# Editing a nanobody against an Actinomycetes PqqD family protein

The target is an HPr-rel-A system PqqD family protein from Actinomycetes.

Target sequence: MALRFATDVSTASTDYGTVLLDQRSGQYWELNPTATLIIEALLAGQDEAAATDAVVAEFDIDRERAQNDVTQLVAELRASGLAA

Starting nanobody and first template, numbered sequentially along the chain: EVQLLESGGGEVQPGGSLRLSCAASGFTFSRSIMSWYRQAPGKQREWVSTIVGDSITFYAESVKGRFTISRDNAKNTLYLQMSSLRAEDTAVYYCATQLRDGDDLLSNGPFYWGQGTLVTVKP

Backbone model:
Amino acid sequence: MALRFATDVSTASTDYGTVLLDQRSGQYWELNPTATLIIEALLAGQDEAAATDAVVAEFDIDRERAQNDVTQLVAELRASGLAA
Amino acid sequence: EVQLLESGGGEVQPGGSLRLSCAASGFTFSRSIMSWYRQAPGKQREWVSTIVGDSITFYAESVKGRFTISRDNAKNTLYLQMSSLRAEDTAVYYCATQLRDGDDLLSNGPFYWGQGTLVTVKP
Repeated sequence: MALRFATDVSTASTDYGTVLLDQRSGQYWELNPTATLIIEALLAGQDEAAATDAVVAEFDIDRERAQNDVTQLVAELRASGLAA
Repeated sequence: EVQLLESGGGEVQPGGSLRLSCAASGFTFSRSIMSWYRQAPGKQREWVSTIVGDSITFYAESVKGRFTISRDNAKNTLYLQMSSLRAEDTAVYYCATQLRDGDDLLSNGPFYWGQGTLVTVKP
């Protein structure tokens, strides 16, 4: 269940967000603030439920919405080949 | 309108150095992620280097230690300092950016490309 980025994926943190770079193609993606929080939690070893709790606490949004965001992000990262 | 204009290409001997420039307009350059790509004759375009923010840099393995990407935000200009050039570095070099196309959890946007500048490393 632990999220791991693919070997050639690098991250860069800026004042205005987090960037994922695929060093094989040079393509990059930008994470919005919600996605950044989710990624930080999952890479720290927390599960999806804990990541959901973090989103609810930080952004004061409905837990069902936060759960959907976590699930969607993980699915998109895997479908894009950015994570395992 | 996004515009990217490369310059500084030319002929150079193996082991030589060359500095490429890319003048940018039509977007907020200081917040952009900027890249260099290259395309050798008969080959697919390949990624060379990317700079994020002012100083976070990434390089393709084939150019690490020889090329340095940098930017000058006051001049809206991206640079590629190339050193220890080899015949296999011969290519058209392109400045590129991928501008965000939304506010989704995970976003990327279309690429914008310059016209290219030719670098020829003579045998």

All structures and effects described here come from computation, and none from experiment.

## Trial 1: Q98→K

Q98→K, in the binder's CDR3, is predicted to be a gain. Glutamine lies against target Y28, with hydrogen bonds from its backbone to that side chain and from its side chain to that backbone. Lysine keeps these and adds a hydrogen bond to target Q27, plausibly through its longer reach. Binder T50, R100 and F111 also gain contact with target L21, Y16 and Y28, respectively. This variant becomes the template.

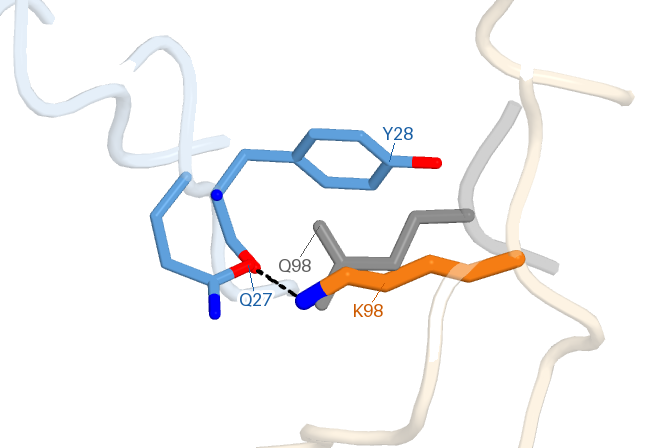
Q98→K beside target Q27 and Y28, with the old side chain gray, the new one orange and target residues blue. Only one of the repeated predictions is pictured each time, with dashes for its possible hydrogen bonds; the discussion ignores those that don't recur across predictions.

## Trial 2: I56→F

The modeled complex suggests that I56→F, in CDR2, leaves binding about where the template has it. Isoleucine touches target A12, and the ring extends along the same strand to S13 and T14. These small polar residues may offer an aromatic group little to bury. The template stays.

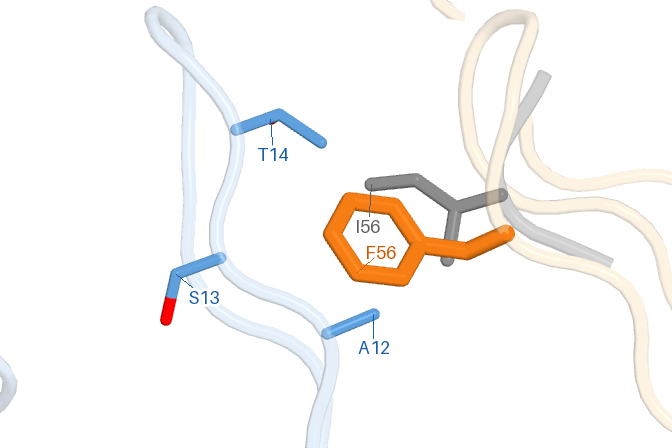
I56→F with target A12, S13 and T14.

## Trial 3: N108→Q

The CDR3 variant N108→Q is predicted to lower affinity and is set aside. Both amides rest against target W29, and the longer glutamine also hydrogen-bonds to target S80. However, binder R100 loses contact with target Y16, so the new bond may come at a cost elsewhere in the loop.

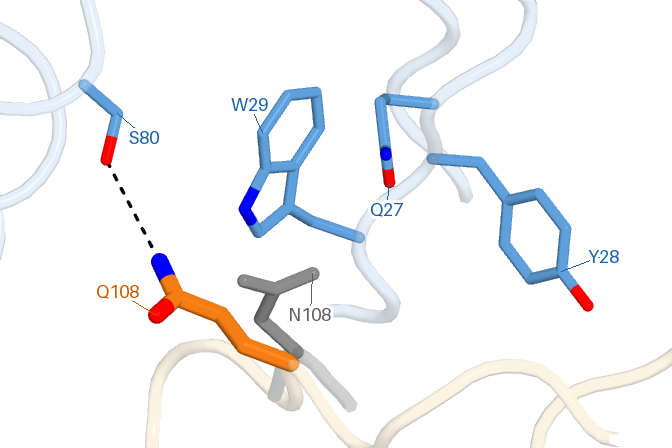
N108→Q with target Q27, Y28, W29 and S80.

## Trial 4: G53→Y

G53→Y in CDR2 produces computed binding roughly equivalent to the template's. Glycine has no steady partner, whereas tyrosine meets target T14 and Y16 and hydrogen-bonds to target E30. The contacts do not explain why this brings no benefit, and the edit is not kept.

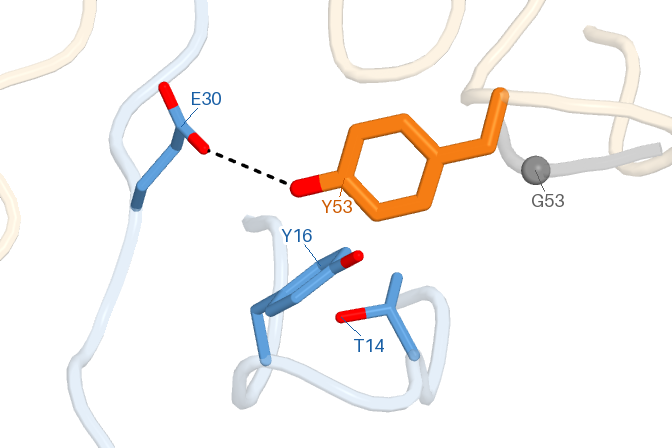
G53→Y with target T14, Y16 and E30.

## Trial 5: S107→R + F111→L

For S107→R + F111→L, both in CDR3, the predicted verdict is a loss. Arginine retains serine's backbone-to-backbone hydrogen bond with target E30 and adds contact with target E30 and N32. Leucine gives up phenylalanine's contact with target Y28. Hydrogen bonds from binder Y37 to the target S25 backbone and from binder K98 to target Q27 also disappear. This trial cannot divide the blame, and neither edit is kept.

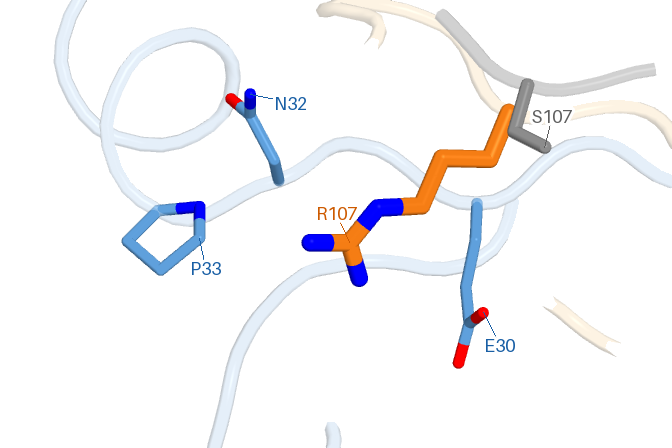
S107→R with target E30, N32 and P33.

## Trial 6: F111→P

The model suggests that F111→P loosens binding relative to the template, which stays. Proline loses the ring's contact with target Y28. Binder Y37 no longer bonds to the backbone of target S25 and G26, nor binder K98 to target Q27. Similar losses accompany leucine, suggesting that phenylalanine helps hold neighboring polar contacts in place.

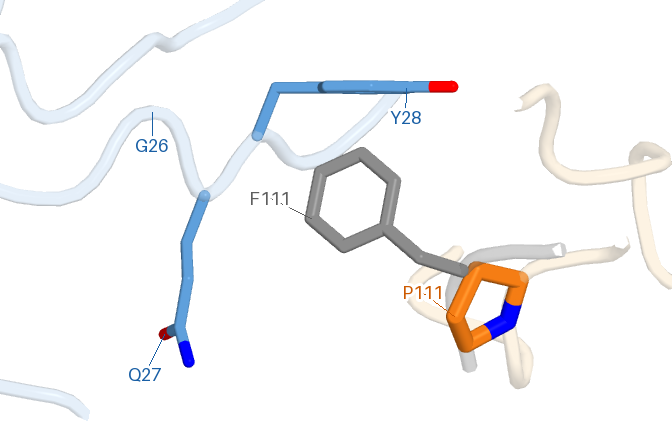
F111→P with target G26, Q27 and Y28.

## Trial 7: K98→E

Variant K98→E is predicted to lower affinity sharply. Glutamate still touches target Y28 and bonds to it through its own backbone, but cannot replace lysine as a donor to target Q27 or the Y28 backbone. It also brings a negative charge close to target E30, where repulsion is likely. Other contacts come and go across the interface, and the template keeps lysine.

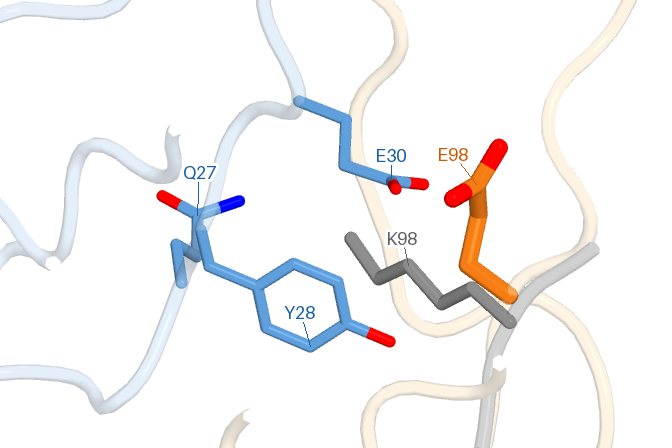
K98→E with target Q27, Y28 and E30.

## Trial 8: S107→K

Compared with the template, S107→K produces looser predicted binding and is dropped. Lysine preserves the backbone pairing with target E30 and leans against that residue, but forms no salt bridge. Binder T50 loses target L21, and binder L106 loses target E76. A long side chain here may disturb how the binder sits.

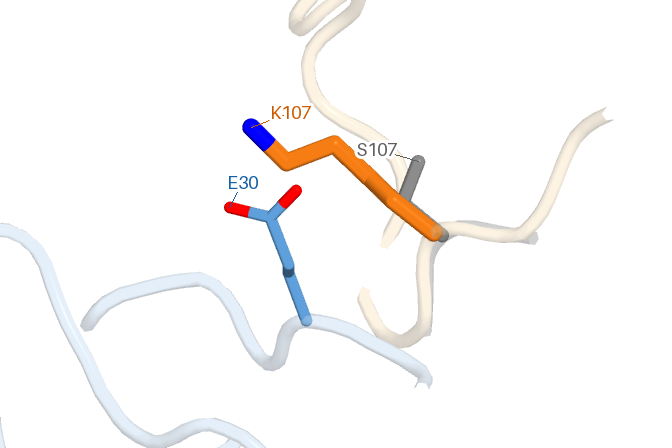
S107→K with target E30.

## Trial 9: R31→W + R100→T

The computed verdict on R31→W + R100→T is neutral. In CDR1, R31 contacts target Y16 and bonds to it through its backbone, while tryptophan only grazes it. In CDR3, threonine gives up arginine's contact with target Y16 and replaces the salt bridge to target E30 with a hydrogen bond. That bridge seems dispensable, although the edits could offset each other. The template is unchanged.

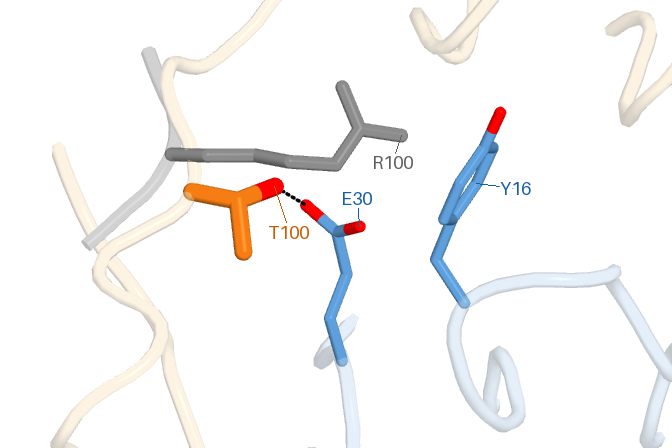
R100→T with target Y16 and E30.

## Trial 10: N108→Y

The modeled complex suggests that N108→Y makes little difference to binding. Tyrosine lies against target W29, as asparagine does, while binder R31 slips off target Y16. There appears to be room for a ring, so size alone is unlikely to explain glutamine's result. The template keeps asparagine.

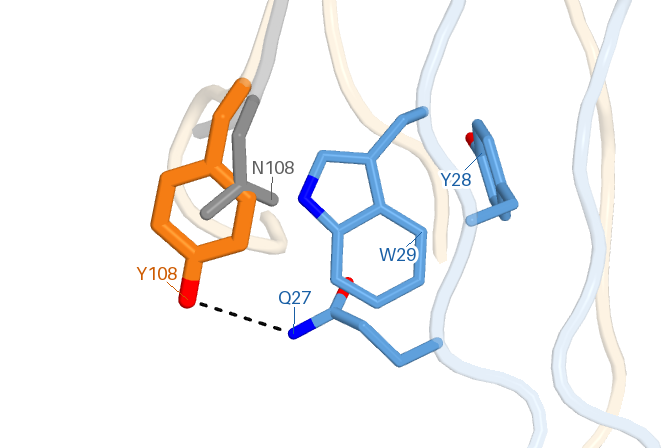
N108→Y with target Q27, Y28 and W29.

## Trial 11: I33→Y

The CDR1 variant I33→Y is classed by the prediction as affinity-lowering and is not kept. Tyrosine preserves isoleucine's contacts with target V19, Y28 and E30 and its backbone bond to Y28, and adds a hydrogen bond to E30. These contacts do not explain the loss, though the bulky ring may fit with strain.

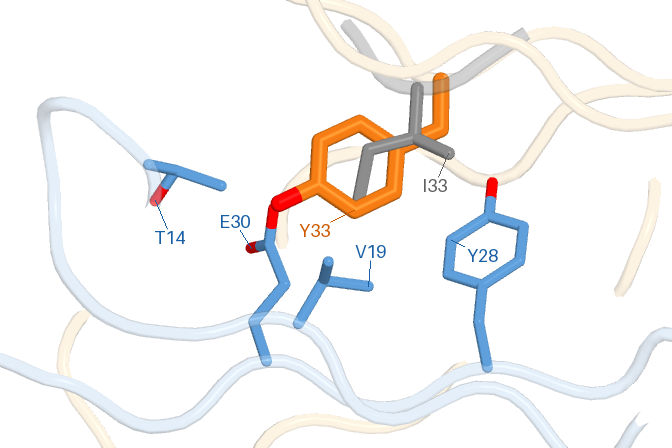
I33→Y with target T14, V19, Y28 and E30.

## Trial 12: I33→V + G102→P

I33→V + G102→P produces tighter predicted binding than the template. The smaller valine still touches target V19 and Y28, but loses the contact with target E30 and the backbone bond to Y28. Binder T50 also parts from target L21. In CDR3, glycine only brushes target N32, whereas proline's backbone hydrogen-bonds to it. Proline may stiffen the loop in a useful shape, but neither edit is tested alone. Both enter the template.

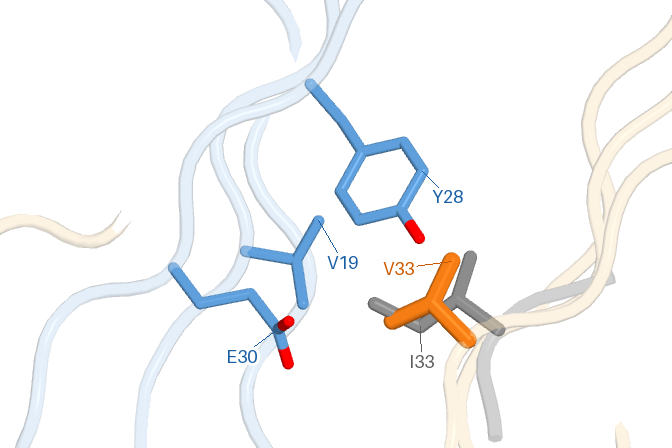
I33→V with target V19, Y28 and E30.

## Trial 13: K98→S

K98→S comes out as a predicted loss against the new template. Serine hydrogen-bonds to target Y28 but seems too short to reproduce lysine's bonds to target Q27 and the Y28 backbone. Neither it nor binder F111 now rests against target Y28. New bonds from binder N108 and G109 to that residue's backbone apparently fail to compensate, and lysine stays.

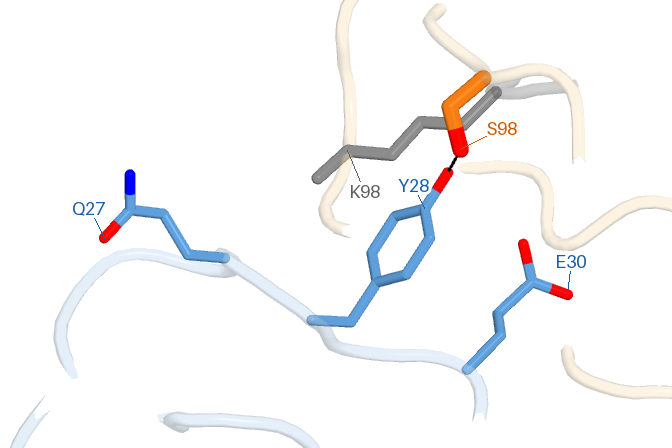
K98→S with target Q27, Y28 and E30.

## Trial 14: L106→Y + S107→R

The model suggests that L106→Y + S107→R greatly loosens binding. Binder L106 sits between a target strand and helix, among W29, L31, E76 and L77. Tyrosine loses target L31 and L77, gaining contact with L73 and a hydrogen bond to E76. Arginine keeps serine's backbone pairing with target E30. Binder P102 loses its bond to target N32, and binder L105 loses target L73. A larger, more polar ring may suit this mostly hydrophobic site poorly, but arginine may share the blame. Both edits are dropped.

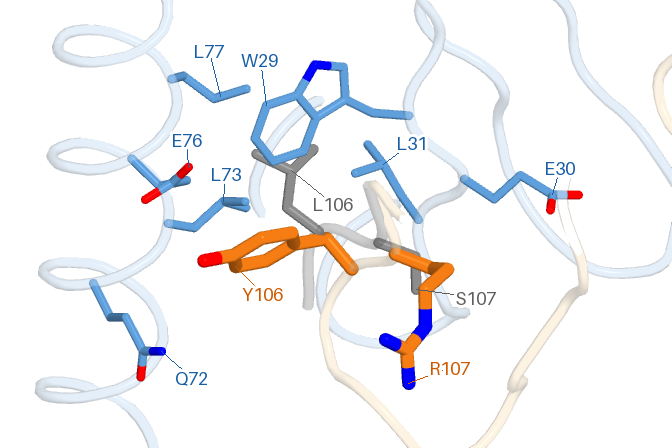
L106→Y + S107→R with target W29, E30, L31, L73, E76 and L77.

## Trial 15: R100→Y

Variant R100→Y is predicted to preserve affinity. In this template, arginine touches target Y16 and E30 without a salt bridge. Tyrosine keeps those contacts, reaches target N32 and hydrogen-bonds to the target Y16 backbone. Binder V33 gains target E30, while binder L106 trades target E76 for L73. As with threonine, positive charge seems unnecessary here. The template stays.

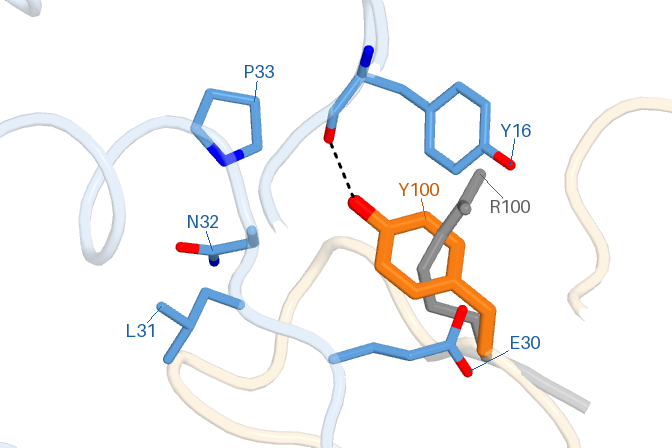
R100→Y with target Y16, E30 and N32.

## Trial 16: V33→Y + K98→W

V33→Y + K98→W produces much looser computed binding than the template. Tyrosine keeps target Y28 but exchanges target V19 for Y16 and E30, hydrogen-bonding to the latter. Tryptophan lies against target Y28 with none of lysine's hydrogen bonds. Binder Y37 and W47 lose target S25, and binder V52 loses target A12. Earlier results at both positions suggest that each edit could contribute, and neither is kept.

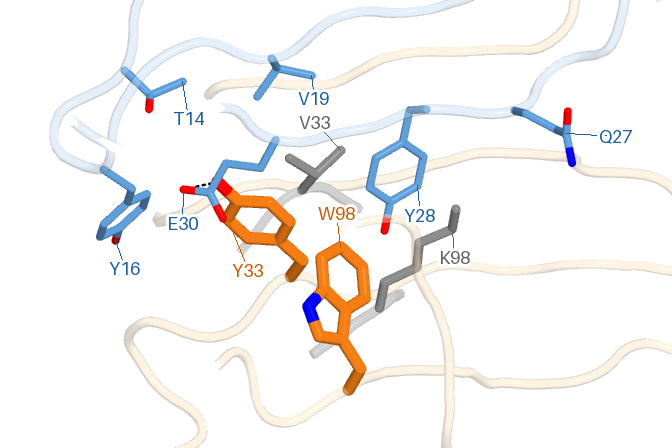
V33→Y + K98→W with target Y16, V19, Q27, Y28 and E30.

## What this target wants from a binder

The best design in the series carries I33→V + Q98→K + G102→P. It is predicted to bind far better than the start, with a confidently modeled interface.

Final sequence: EVQLLESGGGEVQPGGSLRLSCAASGFTFSRSVMSWYRQAPGKQREWVSTIVGDSITFYAESVKGRFTISRDNAKNTLYLQMSSLRAEDTAVYYCATKLRDPDDLLSNGPFYWGQGTLVTVKP

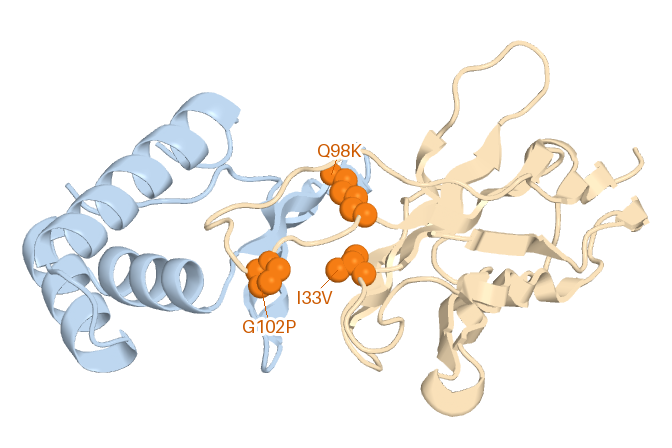
The final complex, with the target pale blue, the binder pale orange and the side chains changed by I33→V + Q98→K + G102→P as orange spheres.

The predictions favor a binder whose CDR3 follows the target from Q27 to N32. Binder position 98 does best with lysine, a long, positive hydrogen-bond donor that reaches target Q27 and Y28, accompanied by the aromatic ring of binder F111. The backbones of binder P102, D104, L105 and S107 bond to target N32 or E30, while the aliphatic side chains of binder L105 and L106 meet the target's helices.

Outside CDR3, the favored design has a compact hydrophobic residue at 33 against target V19 and Y28, with valine supported only alongside binder P102. Framework Y37 and W47 hold the target around S25 and G26, and binder V52, I56 and F58 cover target A12.

The predictions tolerate aromatic replacements at binder positions 53, 56, 100 and 108 without rewarding them. They disfavor an acidic or short residue at 98, tyrosine at 33, lysine at 107, glutamine at 108 and proline at 111. Tryptophan at 98, tyrosine at 106, arginine at 107 and leucine at 111 are suspect, though each appears only in paired edits.